Designing a nanobody against mouse FKBP7

Target, the FKBP-type PPIase domain of mouse peptidyl-prolyl cis-trans isomerase FKBP7: GDLLNAHYDGYLAKDGSKFYCSRTQDEGHPKWFVLGVGHVIKGLDIAMMDMCPGEKRKVIIPPSFAYGKEGYAEGKIPPNATLMFEIELYAVT

Starting nanobody (numbered sequentially, not by an antibody scheme): QVQLVESGGGLVQAGGSLRLSCAASGSISDNYIMGWYRQAPGKQRDFLAVIASSGKTHYADSVKGRFTISRDNAKNTAYLQMNSLKVEDTAVYYCAALLAGRFYRYYWGQGTQVTVSS

Predicted starting complex, target first:
């Protein structure tokens, strides 16, 4: 239920290709979201539960905690993809 | 589709107050957040405040103590109460919303002008 402010970049673990970058959106502002309510994938929820403001973390997220067998229909996340995220946390409220 | 419409902007004397409103309409998911940003001429859009559906808030240091964000979940509306206004607060004020979903995406309003005269 916490309100978090973070930047994160997402990569396909298999080939290292980048599918998401928060820094290129919304004039570079870190994203605000609520933990544990589906604003981000479950793997990110879990990874950020114990992060502190100022912390940077790299995490590997299996498909069961990401987009699963369906992937994400916009063509960037194939079925059963393992993801890697680089996370920088700015605030927890 | 989600649309955000800001209102309540205008001309105000320094030291005065204004209350902005942002009404969200369309396909609204549960557990969305709303926020306020502003953009002065020639500057980047700056973060001001954010509020979760739970009522949790965060403020930029530059406005903490002077601005208060609130929301009415039944009306899908967020408010920004701005007190002790300064000429430096002159800007276009934008509402933003983040909805739960696939890849989350911020939706933006068209903005409302606030002009603070000395």

Every structure and binding effect described here is a computational prediction rather than a measurement.

1. When introduced into this binder, T57K has no appreciable effect on predicted binding. Threonine and lysine alike only graze target L3 and T93 from this CDR2 position, so the added charge apparently finds no partner. The starting design remains the incumbent, the best design so far.

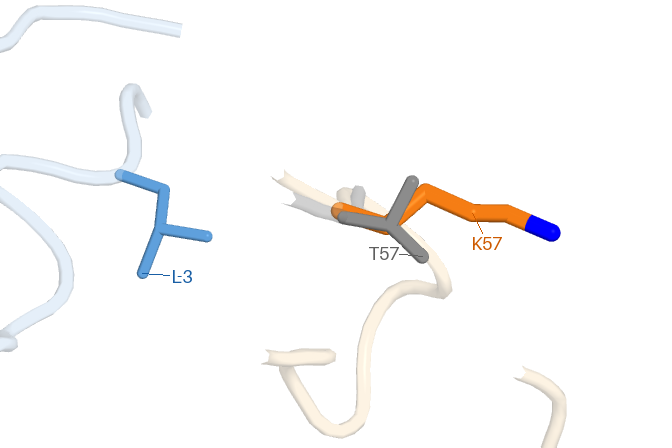
T57K beside target L3, with the old side chain in gray, the new one in orange and the target in blue. These views use one predicted model apiece and draw its polar contacts as dashes; a bond that most other predictions lack is treated as absent in the text.

2. The V50I+G101S form of the binder is predicted to grip the target about as tightly. In CDR2, V50 rests against target W32, and the longer isoleucine also reaches L3. In CDR3, residue 101 trades a glancing contact with target G38 for one with H39. Framework R45 gains a salt bridge to target E27, but there is no net benefit, and neither mutation is kept.

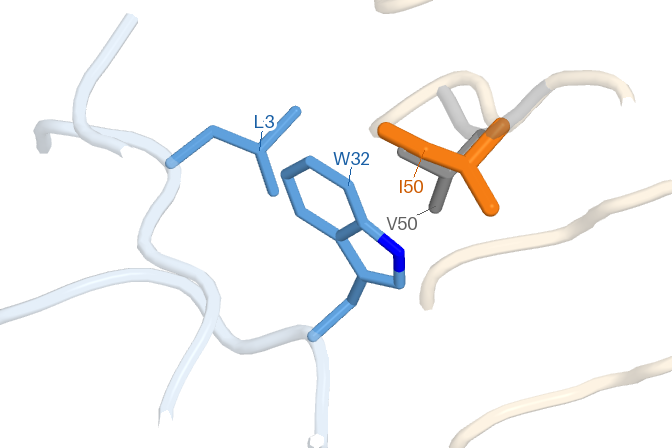
V50I with target L3 and W32.

3. If S54H is introduced into the binder, binding is expected to improve. The CDR2 serine has no lasting contact, whereas histidine hydrogen-bonds to the backbone of target G1 and lies against V34. A longer side chain that is both polar and aromatic plausibly bridges a gap that serine cannot. Nearby, binder K56 gains contacts with target L3 and the T93 backbone. This variant becomes the incumbent.

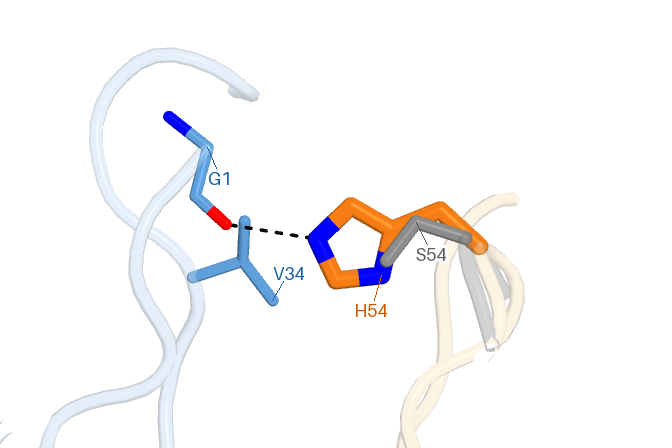
S54H with target G1 and V34.

4. When introduced together, N31E+K56F impair predicted binding. In CDR1, N31 touches target V37 and bonds through its backbone to H39, while glutamate only brushes H39. In CDR2, phenylalanine keeps K56's contact with target L3 and T93 but loses the salt bridge to D2 and the hydrogen bond to the T93 backbone. Binder F103 also leaves target F19, Y20 and I77. Either mutation could be responsible, and both are dropped.

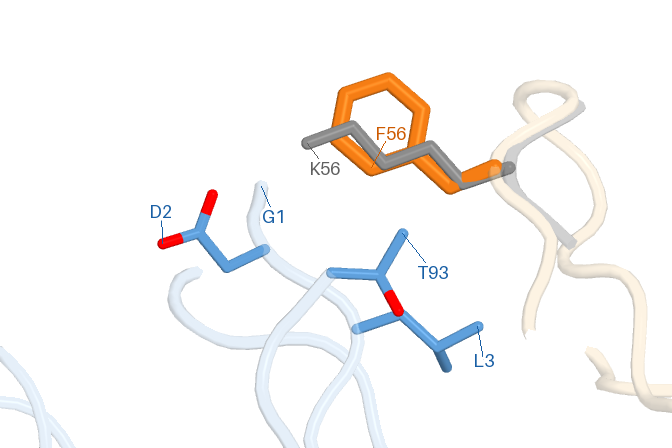
K56F with target G1, D2, L3 and T93.

5. The Y106R form is predicted to hold the target about as firmly as the incumbent. This CDR3 tyrosine lies against target D26, H29 and K31 and hydrogen-bonds to the P30 backbone. Arginine contacts only D26, but forms a salt bridge with it. The charge pair may offset the lost ring contacts, and the incumbent stands.

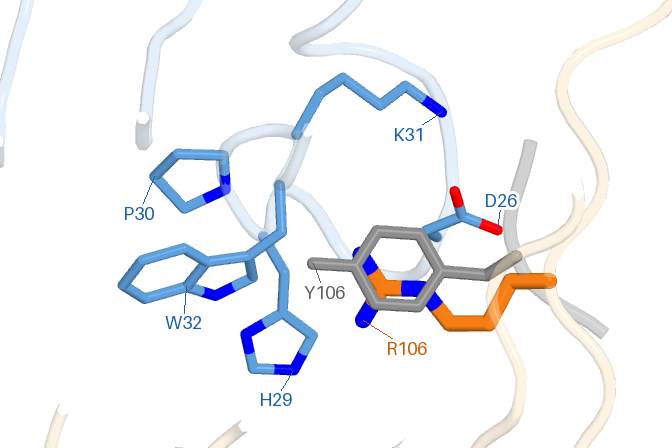
Y106R with target D26, H29, P30, K31 and W32.

6. If I33N+K56N are introduced, binding is expected to weaken. I33, in CDR1, nestles among target L3, W32, F33, V34 and H39, a largely hydrophobic patch. Asparagine hydrogen-bonds to the W32 backbone but otherwise keeps only H39. The shorter, neutral N56 loses the salt bridge to target D2 and hardly reaches L3 or T93. Both losses could matter, and the pair is discarded.

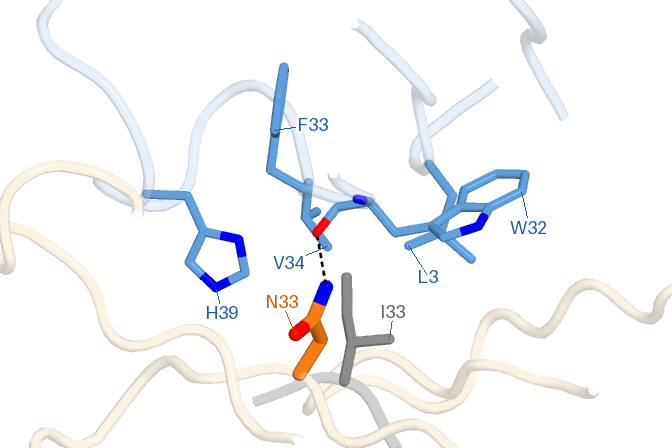
I33N with target L3, W32, F33, V34 and H39.

7. When introduced into this binder, V50L severely impairs predicted binding. Valine sits against target W32, but the leucine variant cannot be placed reliably, so its contacts are unknown. Isoleucine, of the same size, was tolerated in variant 2, which suggests that shape matters here: valine and isoleucine branch at the beta carbon, and leucine one carbon farther out. V50 stays.

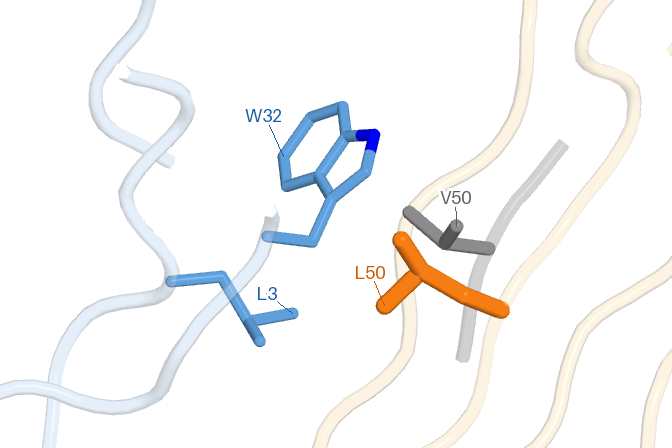
V50L with target L3 and W32.

8. The T57M form is predicted to grip the target just about as tightly. Like threonine and lysine, methionine only skims target L3 and T93. This CDR2 position seems too peripheral for either charge or hydrophobicity to help, and T57 is retained.

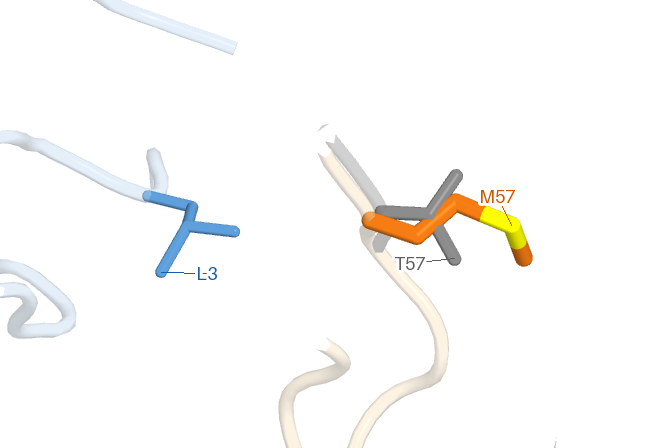
T57M beside target L3.

9. If A100Y+R102V are introduced into CDR3, binding is expected to improve. A100 has no persistent contact, whereas tyrosine lies against target H39. R102 leans on target Y72, but valine settles among Y8, V40, I41 and F85, with its backbone hydrogen-bonded to Y8. Binder G101 gains a backbone-to-backbone bond with target H39, and the Y104 backbone bonds to target K31. The loop appears to reseat with valine in a hydrophobic pocket, although neither mutation can be credited alone. Both enter the incumbent.

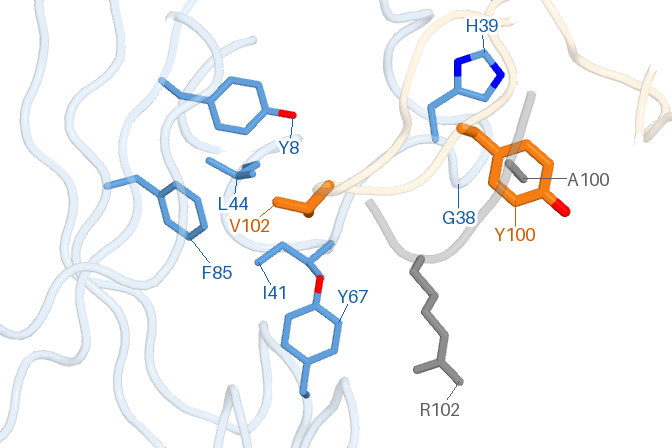
R102V and A100Y near target Y8, H39, I41 and F85, with the old binder superimposed on the new pose.

10. When introduced into this binder, I33K greatly impairs predicted binding. No trustworthy model of the complex emerges. Since the CDR1 isoleucine covers target L3, W32, F33, V34 and H39, the likely cost is burying a charge against a mostly nonpolar surface. I33 stays.

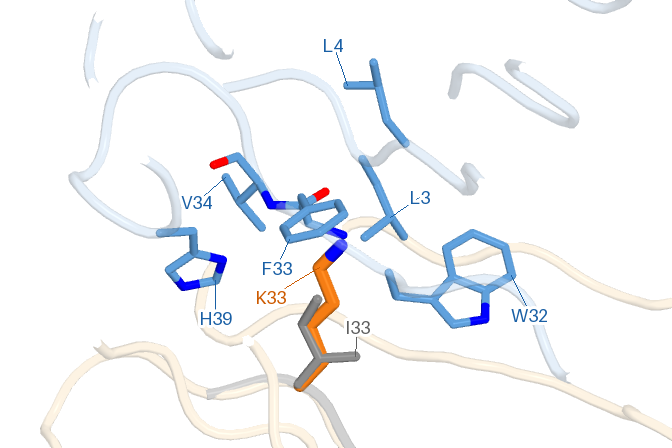
I33K near target L3, W32, F33, V34 and H39, with the variant superimposed on the earlier design's pose.

11. The I33N+V102D form is predicted to grip the target far less tightly. N33 makes only a hydrogen bond to the target W32 backbone. D102 loses valine's hold on target Y8, V40, I41 and F85 and finds no stable replacement, and the backbone bonds from binder G101 and Y104 disappear too. Aspartate is costly to strip of water, which probably keeps it out of the pocket, but two hydrophobic sites change at once here. Neither mutation is kept.

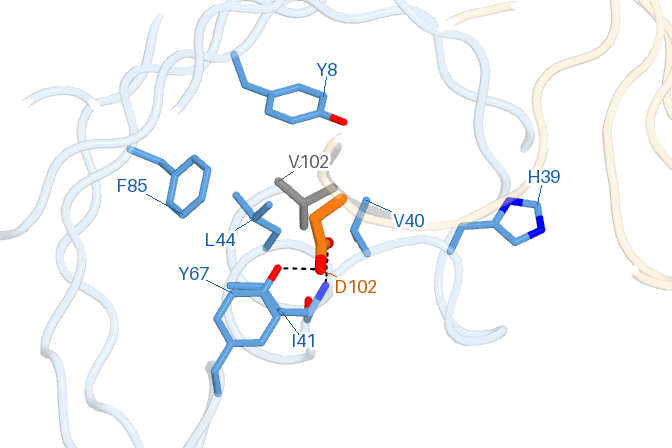
V102D with target Y8, V40, I41 and F85.

12. If K56H+V102W are introduced, binding is expected to weaken. H56 touches target L3 and keeps the bond to the T93 backbone, but lacks the salt bridge to D2. Tryptophan abandons valine's pocket for target Y72, A73 and K76, its backbone bonding to Y72 instead of Y8. It may be too bulky to enter, though the lost charge pair could also contribute. The incumbent is unchanged.

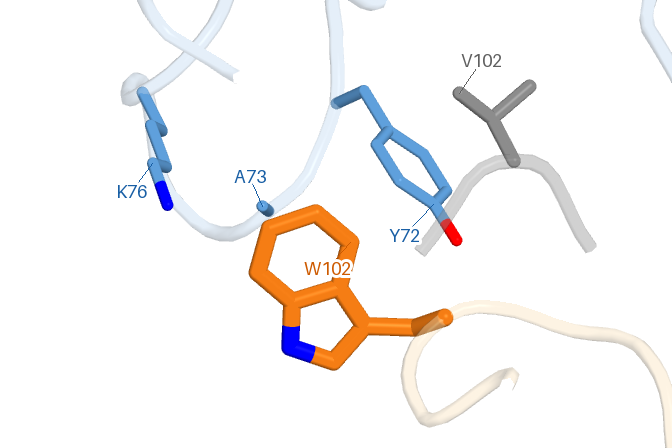
V102W with target Y72, A73 and K76, with the old binder superimposed on the new pose.

13. When introduced into this binder, Y106F leaves predicted binding essentially unchanged. Removing the hydroxyl removes the hydrogen bond to the target P30 backbone, but the ring still meets D26 and H29 and now touches K31. The residue's own backbone bond to D26 survives. The hydroxyl seems dispensable, but with nothing gained, Y106 stays.

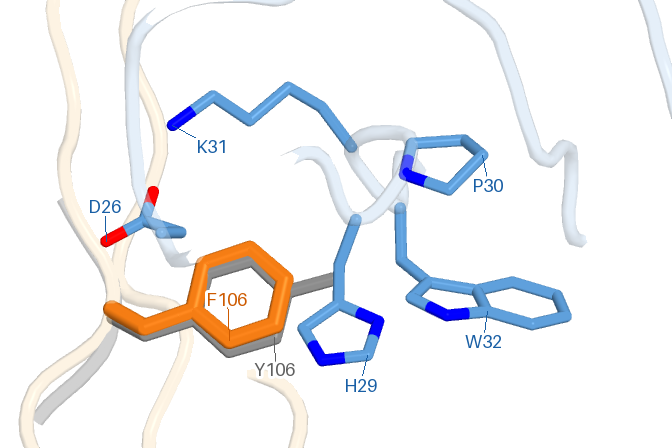
Y106F with target D26, H29, P30, K31 and W32.

14. The V50W form is predicted to hold the target much less firmly. As with leucine, the modelled placement is too uncertain to read contacts from. The space beside target W32 probably suits a compact, beta-branched side chain and cannot take an indole ring. V50 is retained.

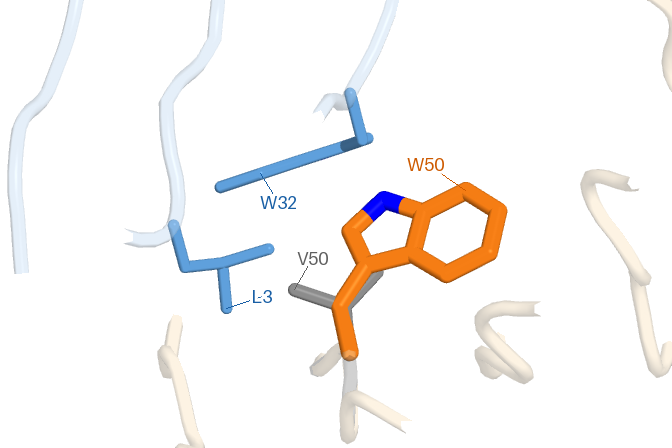
V50W near target L3 and W32, with the variant superimposed on the earlier design's pose.

15. If V102F is introduced, binding is expected to weaken. Phenylalanine gives up target Y8, V40, I41 and F85 and rests on Y72, as arginine and tryptophan did. Binder G101 also loses its backbone bond to target H39. This single mutation suggests that hydrophobicity is not enough, and that the side chain must also fit the pocket. V102 stays.

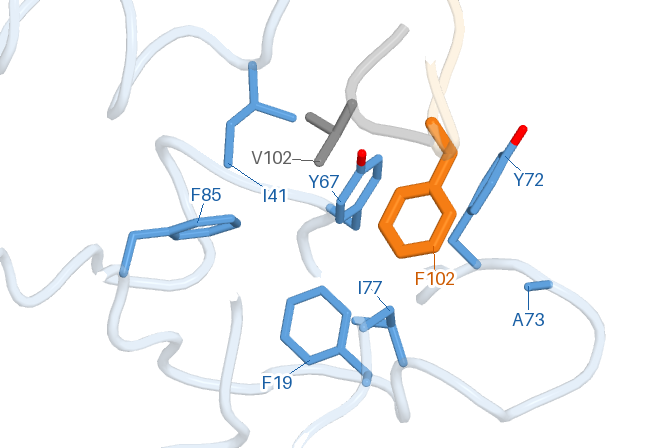
V102F with target I41, Y67, Y72 and F85.

16. When introduced into this binder, H58Y improves predicted binding. The CDR2 histidine touches target W32 and hydrogen-bonds to T93. Tyrosine loses that bond but spreads across W32, A91 and T93. Binder K56 also loses its bond to the T93 backbone, so broader coverage of these strand residues apparently outweighs the polar losses. This variant becomes the incumbent.

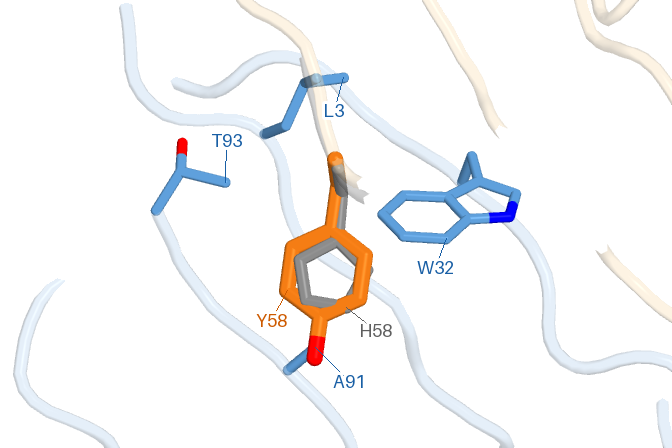
H58Y with target L3, W32, A91 and T93.

17. The Y100L+V102I form is predicted to grip the target about as tightly. Leucine meets target H39 as tyrosine does, so an aromatic ring seems unnecessary at position 100. Isoleucine stays in the pocket, keeping the backbone bond to target Y8 and contact with Y8 and F85, while exchanging I41 for V40 and Y67. Both are tolerated together, but neither is carried forward.

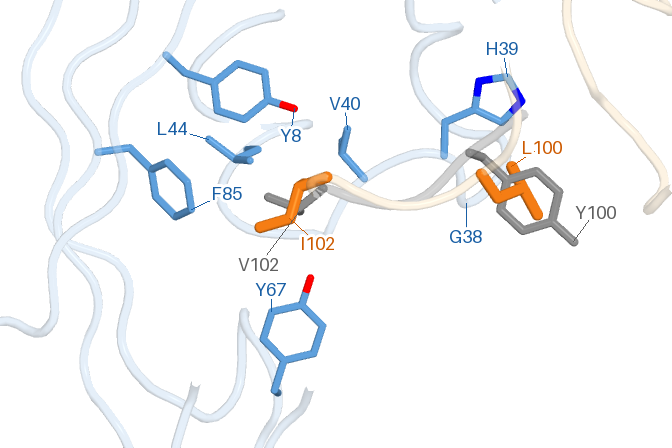
V102I and Y100L with target Y8, H39, V40, Y67 and F85.

18. If Y100F+Y104W are introduced into CDR3, binding is expected to weaken sharply. F100 keeps target H39 and adds F33. Y104 lies against target K31 and F33, bonding to K31 through its own backbone and to the W32 backbone through its side chain. Tryptophan extends to target Y8, H39 and V40 but makes neither bond. Binder G101 loses its bond to target H39, and I33 slips off target L3 and V34. The larger ring may displace its neighbours, though its effect is not isolated. Both mutations are dropped.

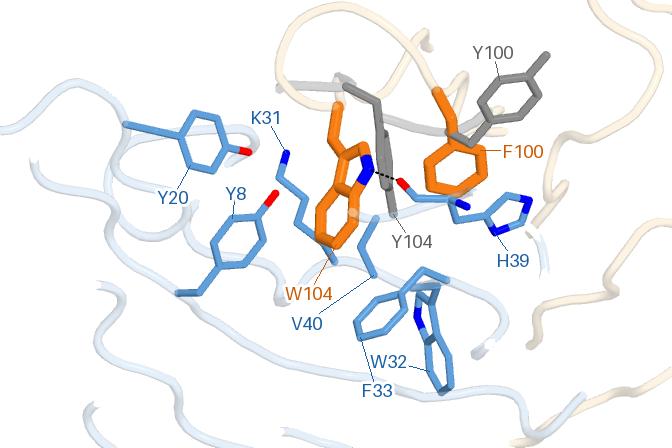
Y104W and Y100F with target Y8, K31, W32, F33, H39 and V40.

The best design overall is variant 16, which carries S54H+H58Y+A100Y+R102V. Its predicted binding is far better than that of the starting design, and its interface is modelled with confidence.

Final sequence: QVQLVESGGGLVQAGGSLRLSCAASGSISDNYIMGWYRQAPGKQRDFLAVIASHGKTYYADSVKGRFTISRDNAKNTAYLQMNSLKVEDTAVYYCAALLYGVFYRYYWGQGTQVTVSS

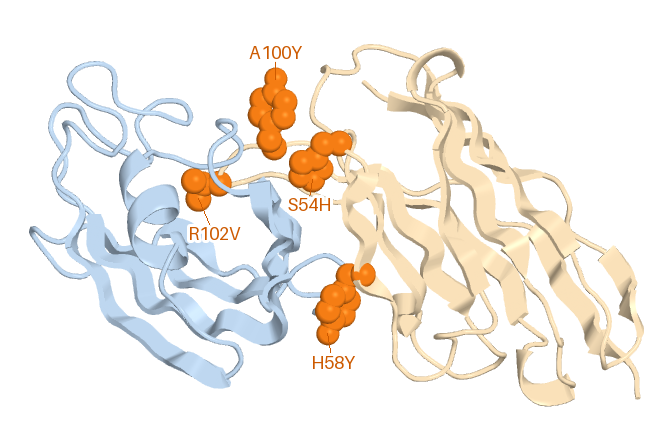
The final complex, with the target in pale blue, the binder in pale orange and the side chains that differ from the start as orange spheres.

Against FKBP7, the predictions favor closely fitting hydrophobic side chains at two sites. On the strand surface around target L3, W32, F33 and V34, they favor isoleucine at binder position 33, valine or isoleucine at 50, and tyrosine at 58, which extends to target A91 and T93. In the pocket around target Y8, I41 and F85, they favor valine or isoleucine at binder position 102. Beside it, tyrosine or leucine at 100 covers target H39, while binder F103, never varied, meets target F19, Y20, Y72, A73 and I77.

The favored designs also keep polar links around these sites: binder H54 to the target G1 backbone, K56 to target D2, G101 to target H39, and Y104 to target K31 and W32. The evidence for K56 and Y104 is weaker, because they change only alongside other mutations. Binder positions 57 and 106 tolerate every replacement tried, without gain.

The predictions disfavor lysine at binder position 33, leucine or tryptophan at 50, and phenylalanine at 102. From paired mutations, they also caution against asparagine at 33, aspartate or tryptophan at 102, and tryptophan at 104. Extra bulk is favored where it adds contact, as at 54 and 58, and disfavored where it appears to unseat the rest of the interface.